# A helical minibinder against an ArsR/SmtB family transcription factor

The surface this binder covers is mostly helical, a mixture of hydrophobic and charged side chains with a little strand and loop. It belongs to an ArsR/SmtB family transcription factor from Ensifer.

Target sequence: MIENEIFRALADPTRRAIFEKLADGSMNASALREGMDISQPAMSQHISVLRSAGLVKEQRQGRFVNYEVDPDGLAQVALWLAKYRAYWPARIEALKILLKDMDQ

Starting binder, 69 residues in three helices and their loops: EPPLSPEEVASMIATAMTSPDDDEAIEILRRAYEEVAKLPDSEEVSLLKFLARIFFKFFRRRRRRRRRQ

This is the structural model for those sequences.
């Protein structure tokens, strides 16, 4: 199931860090490794997991490969979270009312 | 008041993603992060903090684009 695959891909703190870097802009694997103490093969494996989950896609830039967040992957995360709508507490509803009053 | 449960925080994030108002979505996500920060560390709490941050960035960028247009 695709939502379980996405959740498993993002359960790893290193993969979350990679995804967050890509959320700021596309970059190649060497740039992703900057500031991260992981080997090139480990980075390649993490990227593969994120790509398999549909969270990251490959984009050719001339002769080099860049990676970027796949918007369809973000939509799948949103669909996964939508399962929790039935857990809508009164406290959240009160917040929405306050925000509407503040806008007026 | 007692902290919201992880399920309730997930519900806040999901609600922000369906909001037609970017300012509302951004504030809900800020509050979701504040609530999850009150919870003991766990893998679930770490994931929820991450999701709140990612969607917060998304909606701020979308608001910025819409205001330029």
């Amino acid at each position: 199931m695709i939502e379980n695959e996405i959740f498993r891909a993002l359960a790893d703190p290193t993969r979350r860090a990679i995804f967050e870097k890509l959320a700021d802009g596309s970059m190649n694997a060497s740039a992703l490794r900057e500031g991260m103490d992981i080997s090139q093969p480990a980075m390649s494996q993490h990227i593969s997991v994120l790509r398999s989950a549909g969270l990251v896609k490959e984009q050719r830039q001339g002769r080099f490969v860049n990676y970027e967040v796949d918007p369809d992957g973000l939509a799948q995360v949103a669909l996964w979270l939508a399962k929790y709508r039935a857990y809508w507490p009164a406290r959240i509803e009160a917040l929405k009312i306050l925000l509407k009053d503040m806008d007026q | 008041e007692p902290p919201l449960s992880p399920e309730e925080v997930a519900s806040m994030i999901a609600t922000a993603m369906t909001s037609p108002d970017d300012d509302e979505a951004i504030e809900i996500l800020r509050r979701a992060y504040e609530e999850v920060a009150k919870l003991p560390d766990s893998e679930e709490v770490s994931l929820l903090k991450f999701l709140a941050r990612i969607f917060f960035k998304f909606f701020r960028r979308r608001r910025r684009r819409r205001r330029r247009q």

All structures and binding outcomes here are computed predictions, and none is measured in an experiment. Each mutant is made from the baseline, the best design so far, and compared with it. Target residues are labelled as such, and all others belong to the binder.

## Helix 3 and the flanking contacts

The mutation L47F improves predicted target engagement relative to the starting design. In helix 3, L47 rests against target F7. Phenylalanine keeps that contact and also reaches target L10 and W80, suggesting that the larger ring fills this hydrophobic patch better. The mutant becomes the baseline.

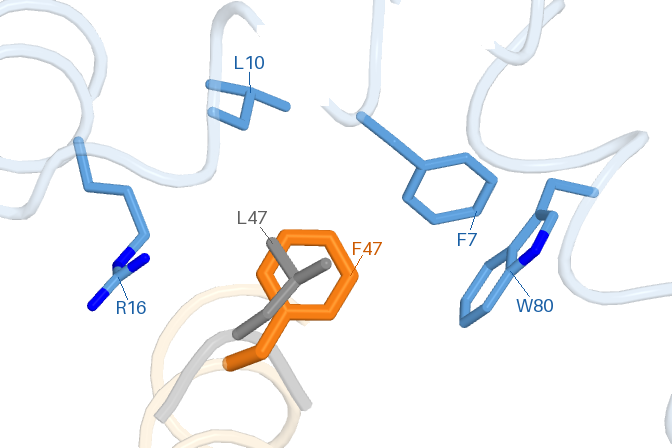
L47F beside target F7, L10, R16 and W80, with the old side chain gray, the new one orange and target residues blue. Dashes in these pictures mark polar contacts in a single prediction; some don't hold up in repeat predictions, and the text doesn't count them.

With E8N, I28F and R53I, the binder likely ranks alongside the baseline. N8 and I53 still touch target R91 and E20, respectively, but without the salt bridges, and position 28 stays against target L99. K57 also loses its bridge to target E20, while R60 gains one to target D24, which may compensate. The baseline stands.

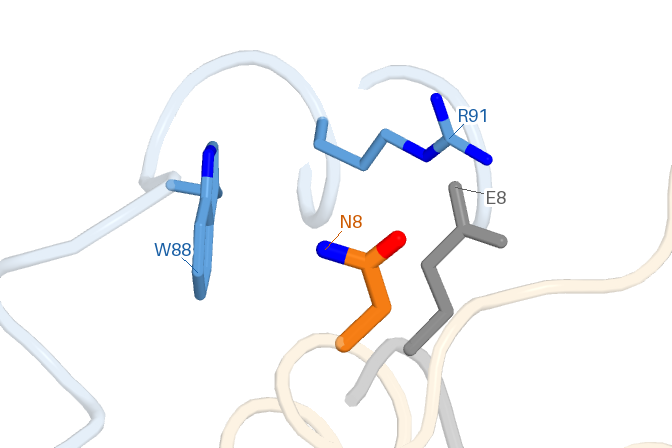
E8N beside target W88 and R91.

The E43G, K57S and R61Y mutant is predicted to bind far less strongly than the baseline. Beforehand, K57 forms salt bridges with target E20 and D24, R61 hydrogen-bonds to the backbone of target A23 and D24, and E43 only grazes the surface. The mutant cannot be placed reliably, and no single mutation can be blamed.

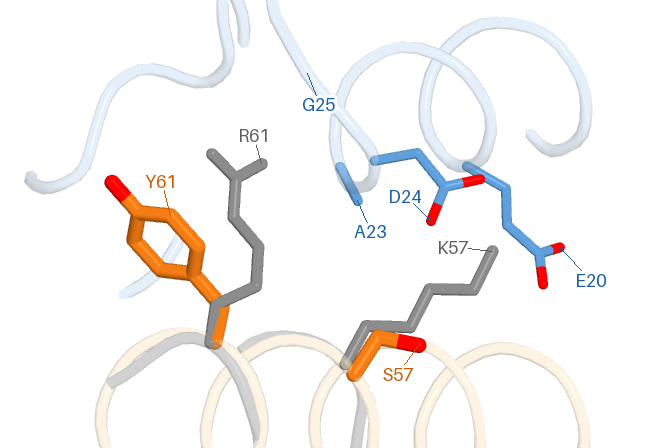
K57S and R61Y laid onto the earlier pose, near target E20, A23, D24 and G25.

Together, T18S and E27A leave predicted engagement comparable to the baseline. Position 18 brushes target R85 either way. Alanine at 27 removes a like charge near target D103 but makes no lasting contact, and F47 loses touch with target W80. Neither mutation is kept.

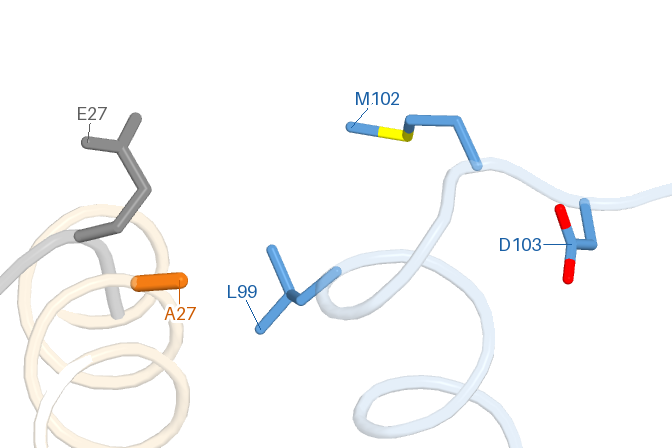
E27A near target L99, M102 and D103.

With F58W, the binder is expected to rank level with the baseline. F58 only skims target L74, whereas tryptophan lies against target P71 and L74. The added contact brings no evident advantage, so F58 stays.

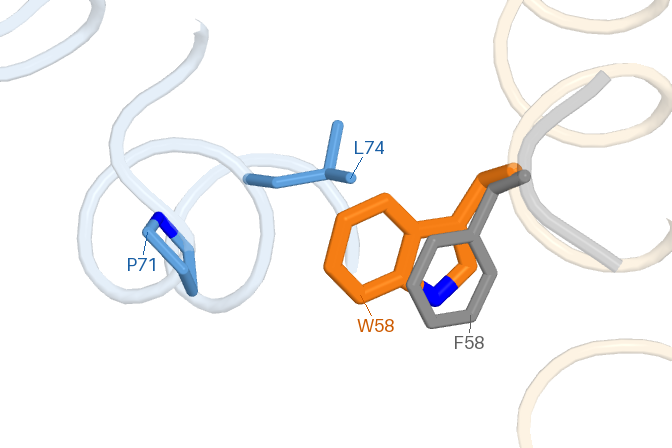
F58W beside target P71 and L74.

## Helix 1 and the far end of helix 3

The A14E and K57L mutant binds far more weakly than the baseline in the prediction. A14 had nestled against target L81 and R85, and K57 had paired with target E20 and D24. No dependable pose emerges. Crowding a glutamate against leucine could be costly, as could removing the lysine's charge.

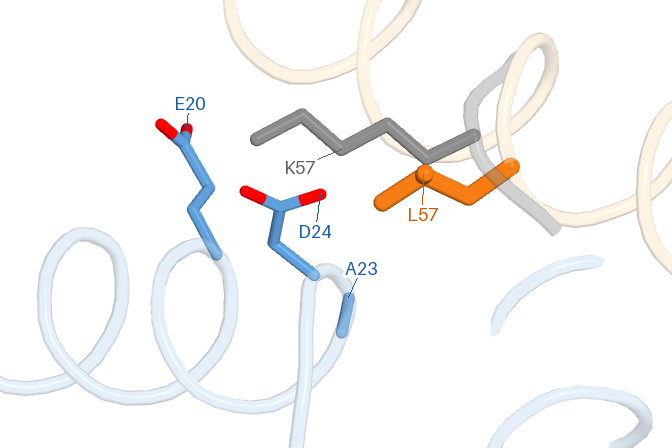
K57L near target E20, A23 and D24.

Combining P3E, A14S and R61N greatly improves predicted engagement. Position 3 has no stable contact before or after. Serine at 14 keeps target L81 and exchanges target R85 for A82, while asparagine at 61 gives up the backbone hydrogen bonds to target A23 and D24. The binder shifts, so that E44 hydrogen-bonds to target Y84, K57 meets target A23 and F58 meets target P71. This new seating may explain the gain, but no mutation can be credited separately. All three carry forward.

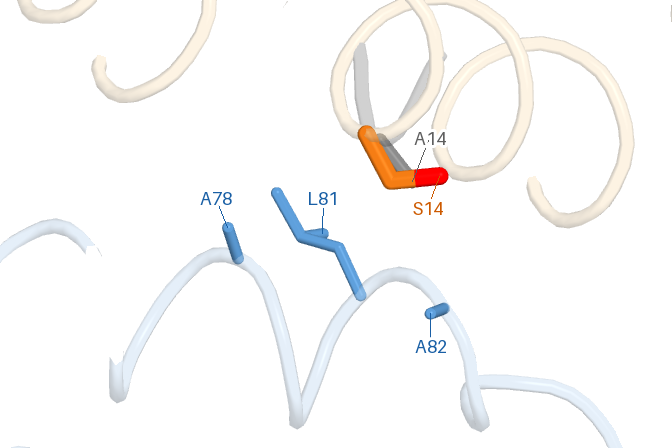
A14S near target A78, L81 and A82, with the old binder laid onto the new pose.

With F58H, the binder likely ranks below the new baseline. Histidine keeps target L74 but loses target P71, and the binder moves, breaking the bond from E44 to target Y84. A smaller, more polar ring seems less suited to this nonpolar spot than phenylalanine or tryptophan.

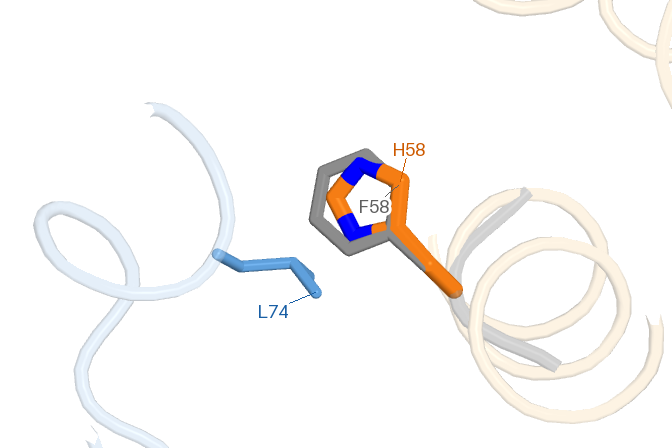
F58H beside target L74, with the old binder laid onto the new pose.

## Around target E20 and D24

The R53Y mutant is predicted to bind far less strongly than the baseline. Tyrosine still touches target E20 but cannot form arginine's salt bridge, and in the shifted pose K57 loses its own bridge to that residue. The earlier mutant containing R53I lost these bridges without penalty, so the bulky ring or the different baseline may matter as well as charge.

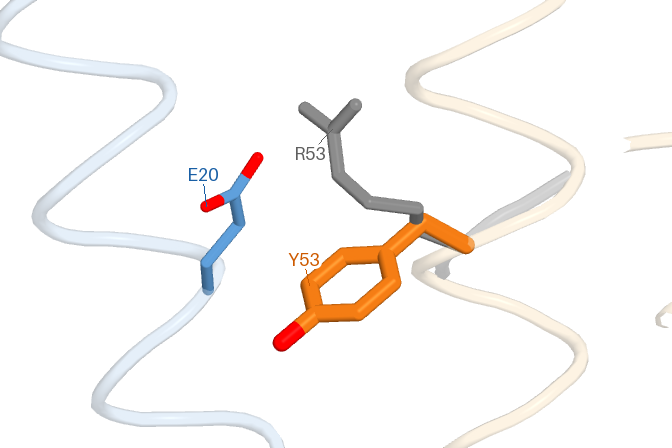
R53Y beside target E20, with the old binder laid onto the new pose.

The mutation K57F sharply reduces predicted engagement. Lysine lies along target E20, A23 and D24 and pairs its charge with target E20, while the mutant has no reliable placement. This single change suggests that the acidic patch favors a flexible, positive side chain over a neutral ring.

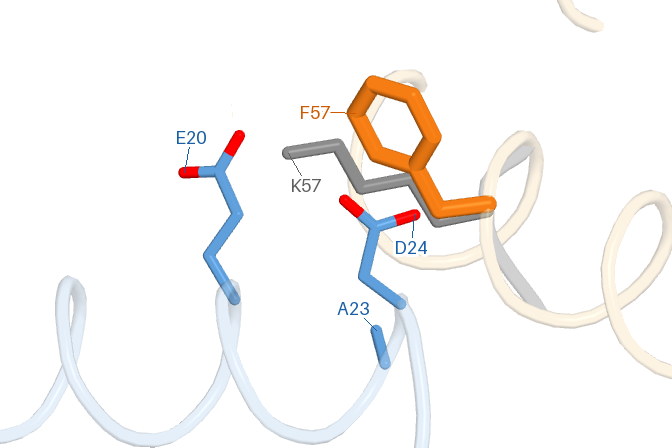
K57F laid onto the earlier pose, near target E20, A23 and D24.

With K57H and R65L, the binder likely ranks far below the baseline. Its position on the target becomes uncertain. R65 had no persistent contact to lose, so the likelier cause is the shorter, mostly neutral histidine replacing lysine beside target E20.

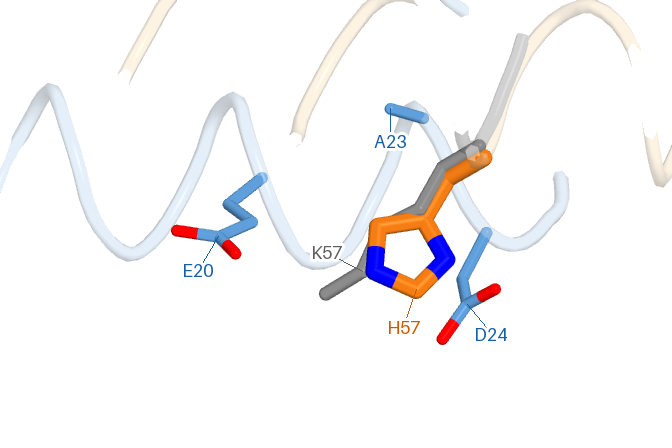
K57H laid onto the earlier pose, near target E20, A23 and D24.

The F55I and N61Y mutant is expected to bind much more weakly than the baseline. F55 sits against target L74, V77 and A78, and isoleucine holds none of these contacts. Tyrosine at 61 presses on target D24 and G25, which asparagine only grazed, while R60 loses its salt bridge to target D24. Either mutation could account for the decline.

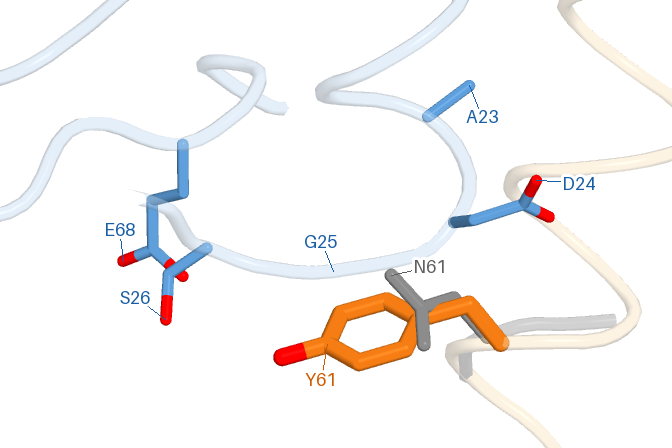
N61Y near target A23, D24, G25, S26 and E68, with the old binder laid onto the new pose.

Together, I26L, K57H and N61R greatly reduce predicted engagement. Position 26 makes no steady contact, and position 61 remains marginal. H57 stays against target A23 and D24 but loses target E20, salt bridge included. This fits the other replacements of K57, although the mutation is not isolated here.

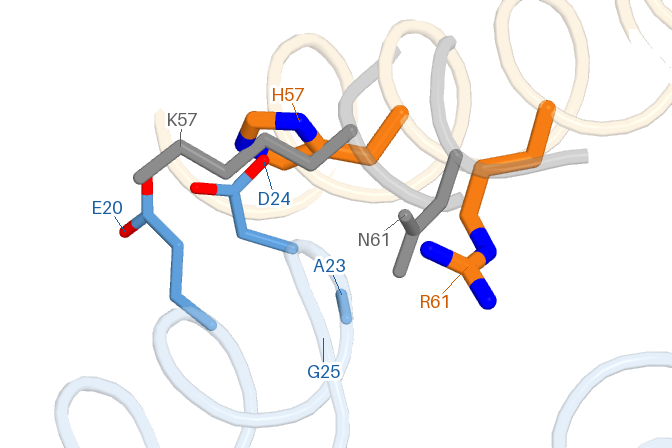
K57H and N61R near target E20, A23, D24 and G25.

## Around target R16 and Y84

With E44D and F50T, the binder likely ranks far below the baseline. The shorter aspartate loses the hydrogen bond to target Y84 and the contact with target W88. Threonine keeps target R16 but not L10, and E7 and A10 both part from target Y84. Loosening around that tyrosine is a plausible cause, though F50T may contribute.

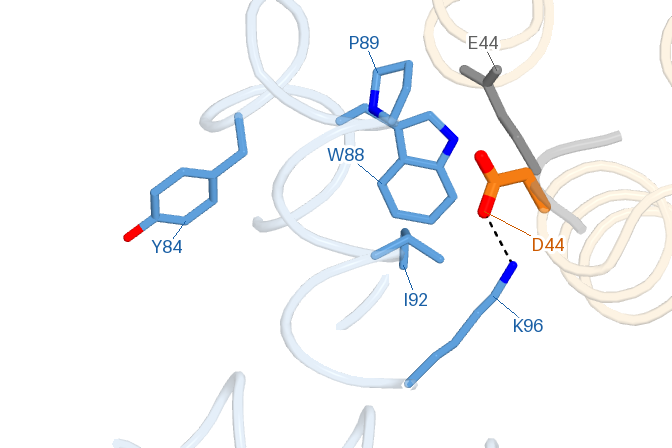
E44D near target Y84, W88, P89, I92 and K96.

The F50S and F58W mutant is predicted to bind more strongly than the baseline. Serine gives up target L10 but adds a hydrogen bond to target R16, and tryptophan extends the contact with target P71 and L74 to V69. F58W alone was neutral on an earlier baseline, so the gain may come from serine, the pairing or the altered pose. Both mutations enter the baseline.

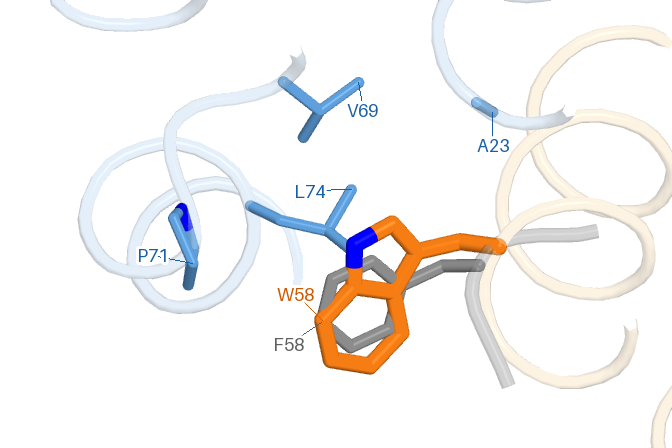
F58W beside target A23, V69, P71 and L74.

Combining E7L, E8V and F55L greatly reduces predicted engagement. Position 7 keeps target Y84 and W88, and V8 gains only a glancing touch on the latter. Leucine at 55 retains target L74 but loses target V77 and A78, and as the pose shifts S14 loses its hydrogen bond to the backbone of target A78. As with F55I, a smaller side chain may underfill the site, but neither substitution is tested alone.

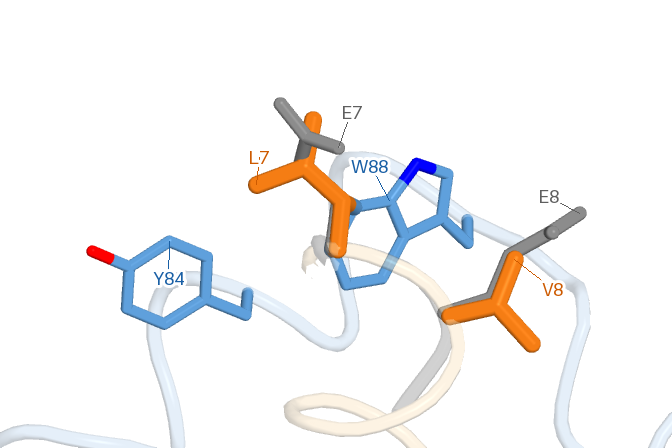
E7L and E8V near target Y84 and W88, with the old binder laid onto the new pose.

With E7K and L51I, the binder is expected to rank below the baseline. Lysine at 7 keeps target Y84 and trades target W88 for Y87. L51 fits against target V77 and L81, which isoleucine scarcely reaches. Either the charge reversal or the altered branching could be responsible, and the baseline stands.

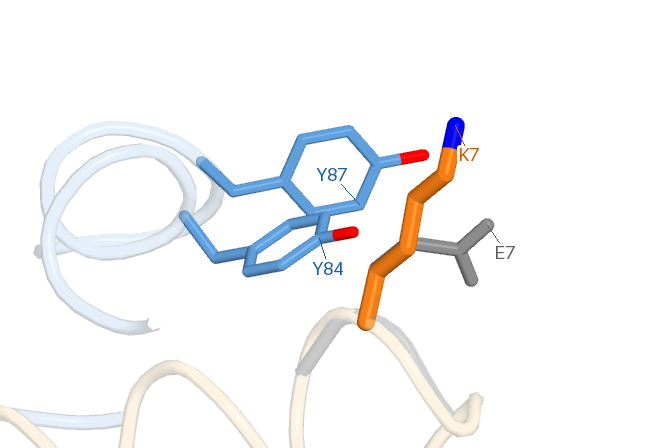
E7K near target Y84 and Y87, with the old binder laid onto the new pose.

## The whole interface

The best design carries P3E, A14S, L47F, F50S, F58W and R61N. It is predicted to bind far better than the starting design, and its interface is modelled with confidence.

Final sequence: EPELSPEEVASMISTAMTSPDDDEAIEILRRAYEEVAKLPDSEEVSFLKSLARIFFKWFRNRRRRRRRQ

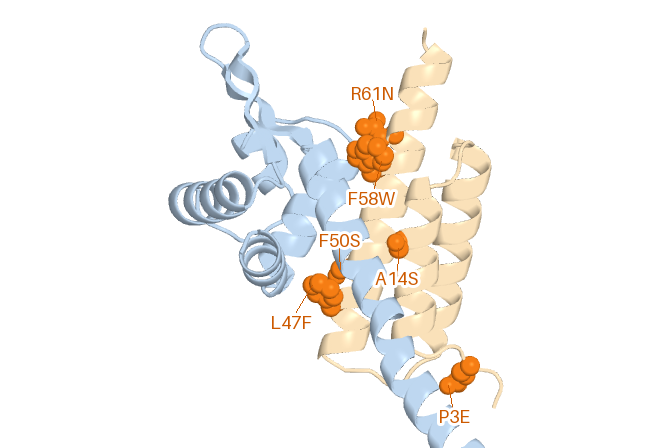
The final complex, with the target pale blue, the binder pale orange and side chains that differ from the start as orange spheres.

The predictions favor a hydrophobic stripe along helix 3. F47 lies against target L10 and W80, L51 against target V77 and L81, I54 against target F19, and F55 against target L74, V77 and A78. A large aromatic ring at 58 covers target P71 and L74. Single mutations support phenylalanine over leucine at 47 and over histidine at 58, while the case for L51 and F55 rests on combined mutants. Helix 1 adds A10, I13 and a small residue at 14 against target L81.

Around that stripe, the predictions favor matched polar groups: lysine at 57 above all, arginine at 53 beside target E20, and R60 and R64 beside target D24. Glutamate at 44 reaches target Y84, and serine at 50 can bond to target R16. They argue against replacing K57, placing tyrosine at 53 or histidine at 58, and, less certainly, shortening the side chains at 44 and 55.